Researcher: The target is antibiotic biosynthesis monooxygenase: MTYITNVFHMTVEPEALEEFKGLIAQIIALSNKEPETLIYEYSLGQDGRSVHIVERYLTDGVLPHVENTFGPFAERFLKLATIHALYVYGEPPADLRAKLQSFGAVFLAPLAGFARATVAA

The starting nanobody, numbered sequentially, is: QLQLVETGGGLVKPGGSLRLSCVVSGFSLSIGNMAWVRQAPGKELEWVSSILNIWDITYYEDSVKGRFTISTDNAKNTLYLQMSSLKPEDTAVYYCARADGLFIHGDYVHWGQGTQVTVSS

Folding the sequences together gives this model.
Amino acid sequence: MTYITNVFHMTVEPEALEEFKGLIAQIIALSNKEPETLIYEYSLGQDGRSVHIVERYLTDGVLPHVENTFGPFAERFLKLATIHALYVYGEPPADLRAKLQSFGAVFLAPLAGFARATVAA
Amino acid sequence: QLQLVETGGGLVKPGGSLRLSCVVSGFSLSIGNMAWVRQAPGKELEWVSSILNIWDITYYEDSVKGRFTISTDNAKNTLYLQMSSLKPEDTAVYYCARADGLFIHGDYVHWGQGTQVTVSS
């Protein structure tokens, strides 16, 4: 399995949170149609401001999501949220790695562990 | 090796035009977060314009809106600043810079050497 997992750390000010929830609902709905997007989850911290996204893709799904699905929402998203960090787990191919590096990604290569394939019984 | 090389500066009369170029090597500009930053004599660095190239999102400092245009040519891996209606207060050394991450301005991690623009009668 060739997964790429991305974790974003960001903040959304409390007064922007309702608008942000509305925006990400649209992005999530479109992301749910992407067969190569395996995880796409937003979580809110106890401070009411910290937001993390956990994303997992088959390798070929990363750039189509970023460019085509997220792209139309990017300007509005960046007005509502401040991105502090991007962590990328896996072994992205050289071309993908170079593009994620332009986002300021911190890359973490597999050290040990496993991921189970999710199969409905 | 990442390198940023600015060219296209010079002496121009008020109302004139110049196009600055920044040739980028060592990374692909197609997904980059790039900026133009200037420093007038005896002044602090001043952000001028930024582009989030993957989504073609552009930002401008208020005093240059409508007069300056940031753009890229991905085939040449080159960032441009088209300057028109130039004023004496635009006189500065102009730097091409790469931001680390999705910031509009602020934390620049790579800088060019700068090109001088002088606007005088």

Modeller: All structures and binding effects here come from computation, not measurement.

Researcher: Does changing the binder's Ile31 to Pro, Arg98 to Tyr and Gly101 to Tyr make it bind better?

Modeller: No, predicted binding is far worse. Ile31 in CDR1 originally rests against target Lys99, while Gly101 in CDR3 skims target Ser102 through Gly104. The mutant cannot be placed reliably, so the cause is unclear, and the start remains the working design.

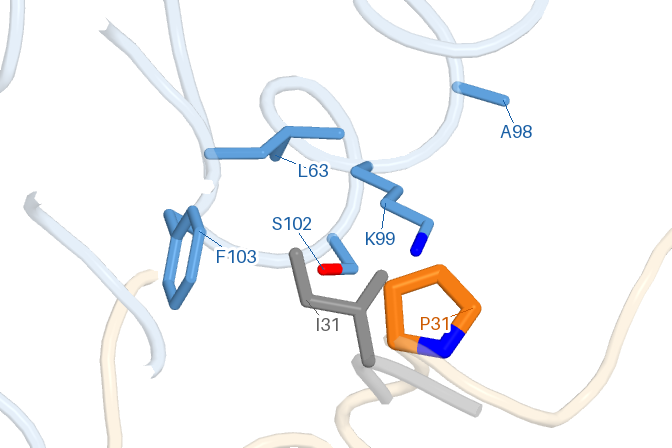
Binder Ile31 to Pro, with the old side chain gray, the new one orange, and target residues including Ala98 and Lys99 blue. Each close-up shows one of several predicted models, with close polar atoms joined by dashes; the text goes by what most predictions agree on, which may be fewer bonds.

Researcher: Is the mutant with Ile31 to Asp, Phe103 to Gln and Val109 to Thr a downgrade?

Modeller: No, a predicted upgrade, and it becomes the working design. Asp31 forms a salt bridge with target Lys99 and packs against target Ala98, while binder Ser30 gains a backbone hydrogen bond to that lysine. Gln103 hydrogen-bonds to the backbone of target Ile83, which the phenylalanine only grazed. Thr109 makes no lasting contact. Either new polar pairing could explain the gain.

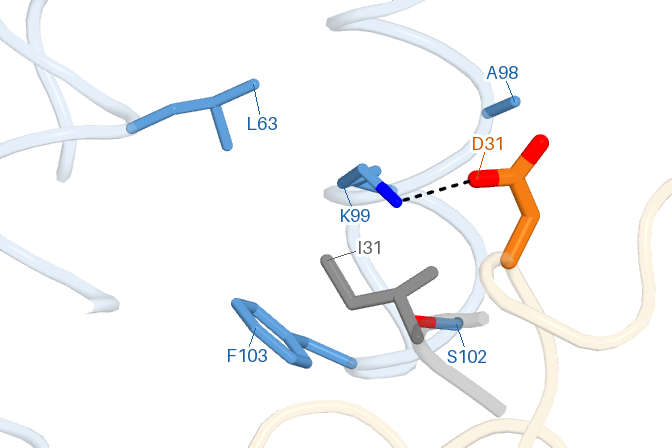
Binder Ile31 to Asp, beside target Ala98 and Lys99.

Researcher: Has binding improved with Ile57 to Val, Asp100 to Glu and Tyr108 to Ile?

Modeller: No, modelled binding is on a par, so none is kept. Val57 in CDR2 covers target Ala74 and Glu75 as isoleucine did. The longer Glu100 keeps the hydrogen bond to target Gln101 and adds packing there. Binder position 108 has no stable partner.

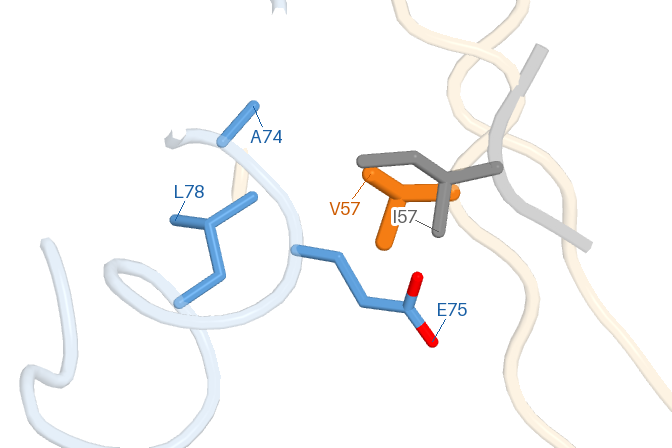
Binder Ile57 to Val, with target Ala74, Glu75 and Leu78.

Researcher: Do Ser30 to Ala, Asn33 to Tyr, Asp100 to Leu and Gly101 to Asp strengthen binding?

Modeller: No, it is computed to be much weaker, and the working design stands. The binder loses hydrogen bonds from Ser30 to target Lys99, from Asp100 to target Gln101, and from Asn33 and Gly101 to the backbone of target Ser102. Asp31 also leaves target Ala98. A new backbone bond between Leu100 and target Gly104 apparently cannot replace that network.

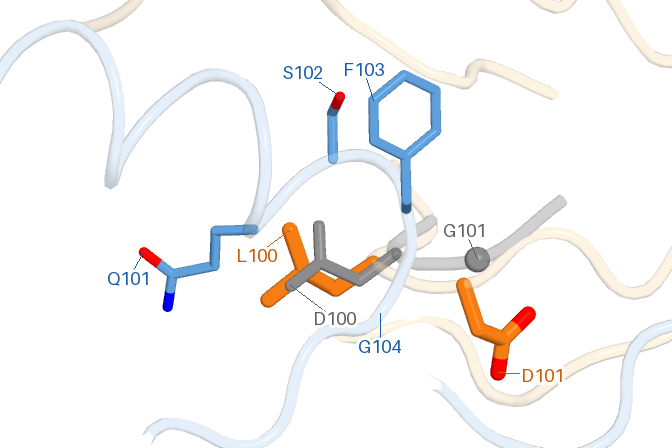
Binder Asp100 to Leu and Gly101 to Asp, along target Gln101 through Gly104.

Researcher: Should Asp100 to Ser, Leu102 to Val and Gln103 to Tyr count as a downgrade?

Modeller: Yes, a large predicted one, so they are dropped. In the working design, Asp100 bonds to target Gln101, Leu102 lies against target Ile83 and Phe103, and Gln103 bonds to that isoleucine's backbone. Serine and valine may fall short of these partners, but the mutant has no dependable pose to confirm it.

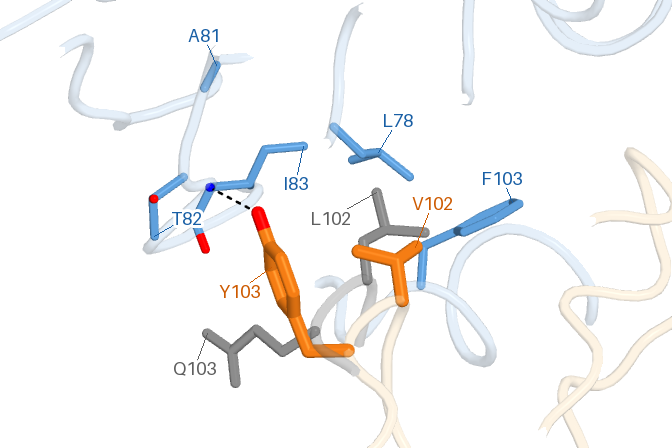
Binder Leu102 to Val and Gln103 to Tyr, near target Ile83 and Phe103.

Researcher: Compared with the working design, is binding improved by Gly32 to Ala, Asp100 to Glu and Tyr108 to Ile?

Modeller: Yes, predicted binding improves, and all three carry forward. Glu100 again adds packing against target Gln101, Ile108 has no steady partner, and Ala32 only brushes target Ser102, as glycine did. Glu100 and Ile108 brought no gain alongside Val57, which hints at a role for Ala32, but the contacts do not explain the difference.

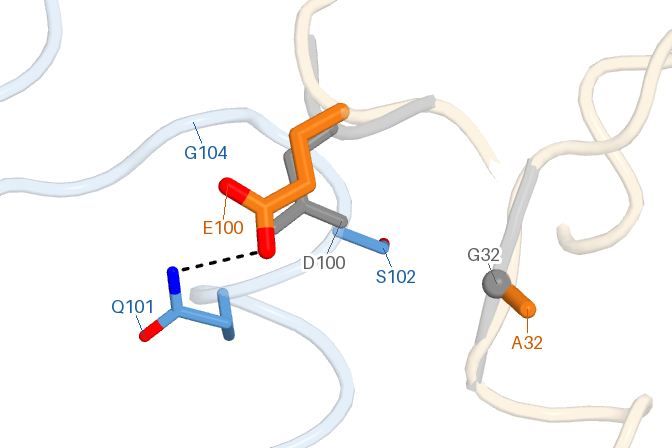
Binder Asp100 to Glu and Gly32 to Ala, with target Gln101, Ser102 and Gly104.

Researcher: Does the binder do better with Trp55 to Tyr, Gly101 to His and Leu102 to Asp?

Modeller: No, it is expected to bind far worse, and the mutant is discarded. Trp55 in CDR2 normally hydrogen-bonds to the backbone of target Val66 and spreads across target Val66, Phe70, Gly71, Ala74, Leu78 and Phe103. No convincing pose emerges, but a smaller ring there, crowding near target Ser102, or a charge replacing the nonpolar Leu102 could each hurt.

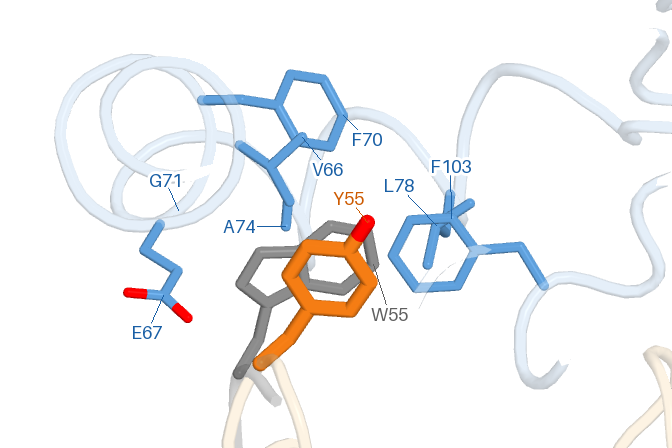
Binder Trp55 to Tyr, laid onto the earlier design's pose, among target Val66, Phe70, Leu78 and Phe103.

Researcher: Are Leu52 to Ile, Asn53 to Val and Ile54 to Val a step down?

Modeller: No, a modelled step up, and they join the working design. Val54 still meets target Phe103 but trades target Glu67 for Lys99. Ile52 just grazes target Leu78, like the leucine, and Val53 holds no contact. These beta-branched residues may settle the loop around Trp55, though their effects cannot be separated.

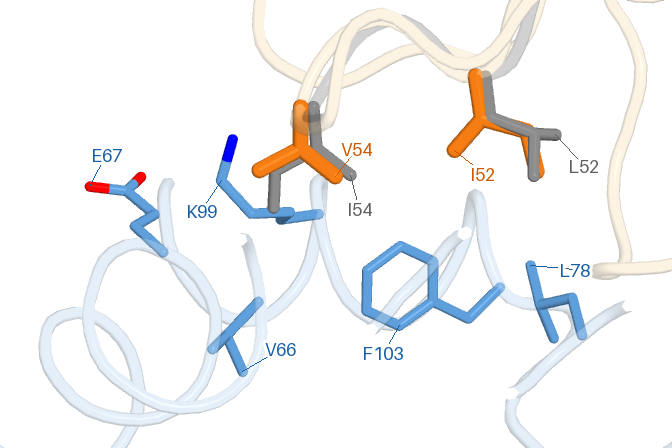
Binder Ile54 to Val and Leu52 to Ile, with target Glu67, Leu78, Lys99 and Phe103.

Researcher: Has binding improved in the mutant with Ile57 to Val, Ala99 to Thr, Ile104 to Pro and Asp107 to Arg?

Modeller: Yes, computed binding has improved, and all four are kept. Their own contacts hardly change: Val57 stays on target Ala74 and Glu75, Thr99 skims target Ser102, and Pro104 and Arg107 lack stable partners. Binder Asn33 now packs against that serine, so the benefit may be indirect, perhaps through CDR3 shape.

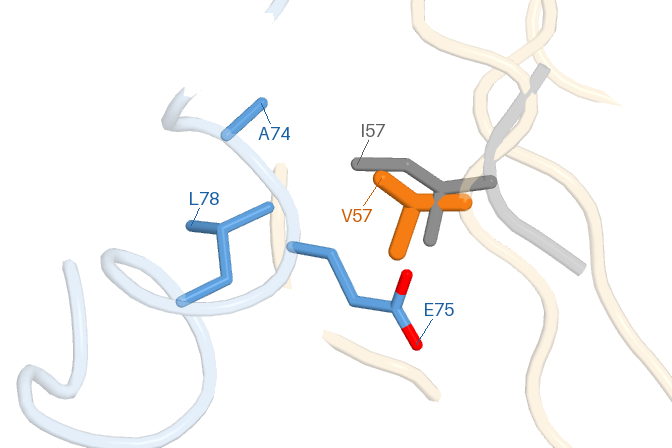
Binder Ile57 to Val, beside target Ala74 and Glu75.

Researcher: Do Ser30 to Asp, Val57 to Leu and Gly101 to Lys make it bind better?

Modeller: No, predicted binding falls steeply, so the working design stays. Leu57 preserves the packing, but the backbone hydrogen bonds from Ser30 to target Lys99 and from Gly101 to target Ser102 disappear, along with Asn33's packing. Binder Glu100 gains a backbone bond to target Gly104, suggesting that a side chain in place of glycine shifts CDR3.

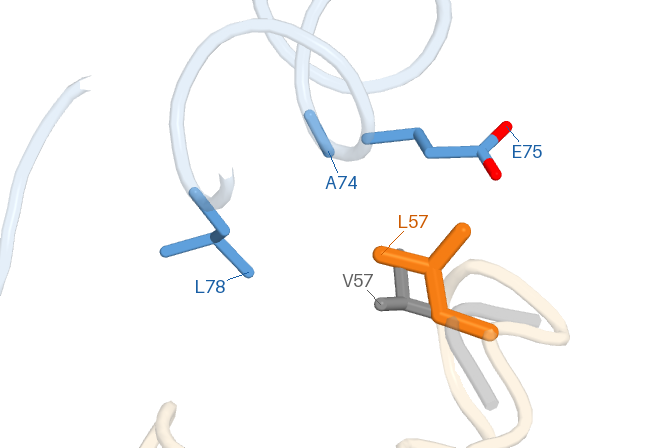
Binder Val57 to Leu, with target Ala74, Glu75 and Leu78.

Researcher: Is the combination of Leu29 to Ile, Val57 to Ile and Gly106 to Ser a downgrade?

Modeller: No, essentially a lateral move in the predictions, and it is not adopted. Ile57 meets the same target Ala74 and Glu75, and the other two residues make no lasting contact. Binder Asn33 loses its packing against target Ser102, so that contact alone seems to matter little.

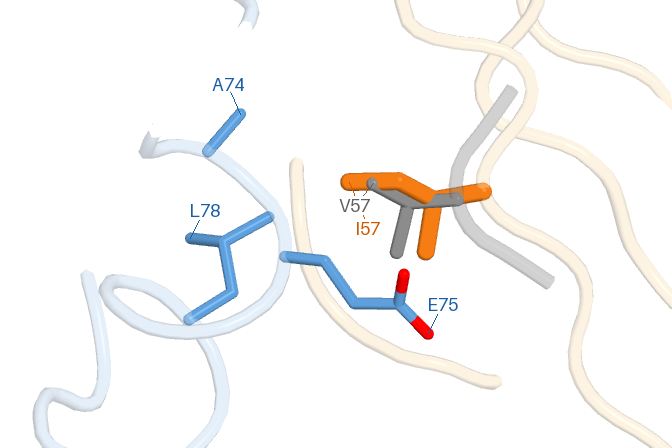
Binder Val57 to Ile, near target Ala74 and Glu75.

Researcher: Is binding improved by Asp31 to Gly, Trp55 to Val and Thr99 to Ala?

Modeller: No, modelled binding declines sharply, and none is retained. Glycine cannot form the salt bridge to target Lys99, and valine lacks tryptophan's broad ring and hydrogen-bond donor. Those losses probably outweigh Thr99's faint contact, although the mutant has no trustworthy pose.

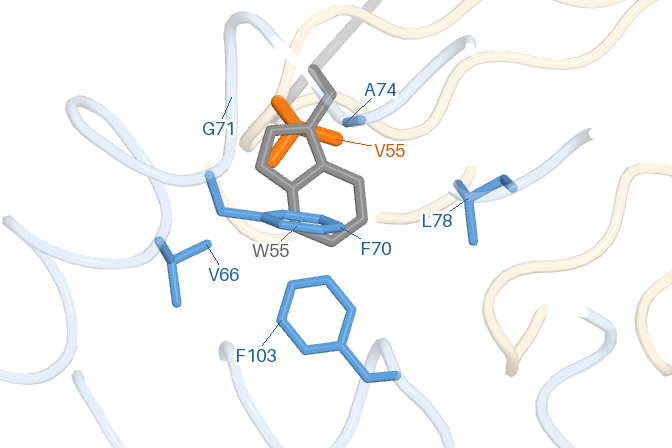
Binder Trp55 to Val, among target Val66, Phe70, Leu78 and Phe103.

Researcher: Do Leu29 to Ile, Val53 to Thr and Trp55 to Gly give tighter binding?

Modeller: No, it is predicted to be far weaker, leaving the working design unchanged. The mutant's placement is uncertain, but of the replaced residues only Trp55 steadily engages the target. Stripping its ring from the hydrophobic patch is the likeliest cause.

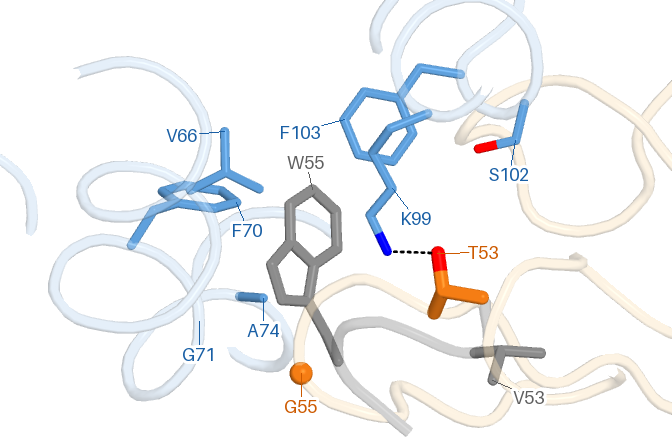
Binder Trp55 to Gly and Val53 to Thr, with target Val66, Phe70, Lys99 and Phe103.

Researcher: Would Asp31 to Asn, Ile52 to Leu and Glu100 to Asp be a downgrade?

Modeller: Yes, a computed downgrade, so they are left out. Neutral Asn31 still touches target Ala98 but offers target Lys99 a hydrogen bond instead of a salt bridge. The shorter Asp100 loses its bond and packing with target Gln101 here, and Asn33's packing goes too. Leu52 remains marginal. Lost charge and lost reach may both contribute.

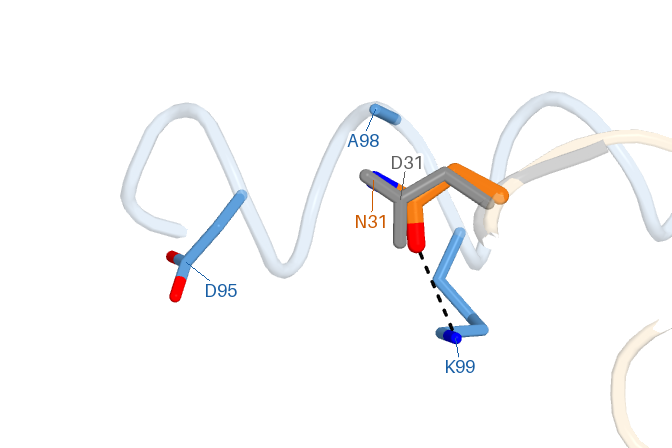
Binder Asp31 to Asn, beside target Asp95, Ala98 and Lys99.

Researcher: Has binding improved with Trp55 to Glu, Glu100 to Asn and Gly101 to Val?

Modeller: No, expected binding drops greatly, and the mutant is set aside. Without a reliable pose the reasons are inferred: glutamate brings charge to tryptophan's nonpolar site, asparagine may not reach target Gln101, and valine may obstruct the backbone bond to target Ser102.

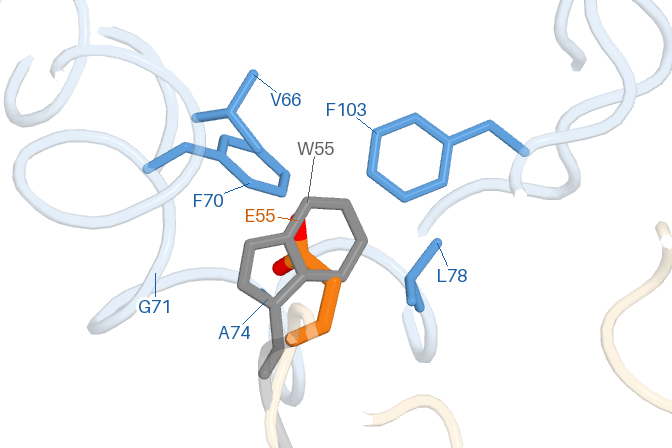
Binder Trp55 to Glu, laid onto the earlier design's pose, with target Val66, Phe70, Leu78 and Phe103.

Researcher: Which design is best overall?

Modeller: The working design that last took on Val57, Thr99, Pro104 and Arg107. It has a confidently modelled interface and is predicted to bind far better than the start: QLQLVETGGGLVKPGGSLRLSCVVSGFSLSDANMAWVRQAPGKELEWVSSIIVVWDVTYYEDSVKGRFTISTDNAKNTLYLQMSSLKPEDTAVYYCARTEGLQPHGRITHWGQGTQVTVSS

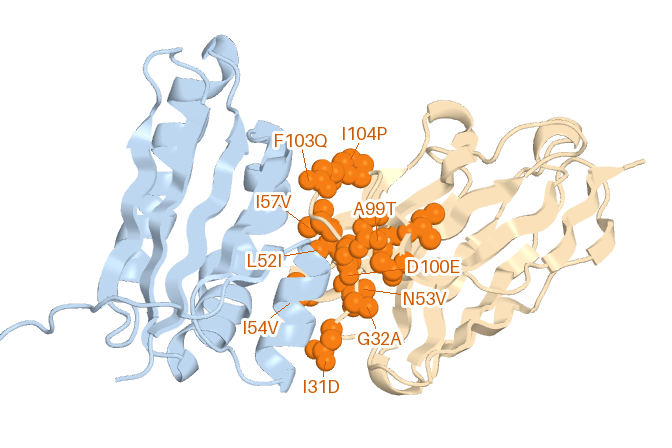
The whole final complex, with the target pale blue, the binder pale orange, and side chains that differ from the start as orange spheres.

Researcher: What does this target want from a binder?

Modeller: Since substitutions come in groups, each position's role is an inference. The predictions favor Trp55 on the helical patch around target Phe70, with aliphatic Val54 and Leu102 against target Phe103, and valine or isoleucine at binder position 57. Around that core, they favor a negative Asp31 for target Lys99, the reach of Glu100 for target Gln101, and polar Gln103 for the backbone of target Ile83. Binder Ser30, Asn33 and Gly101 complete the hydrogen bonding to target Lys99 and Ser102. The predictions argue against replacing the binder's Trp55, giving Gly101 a side chain, shrinking or charging Leu102, or neutralizing Asp31.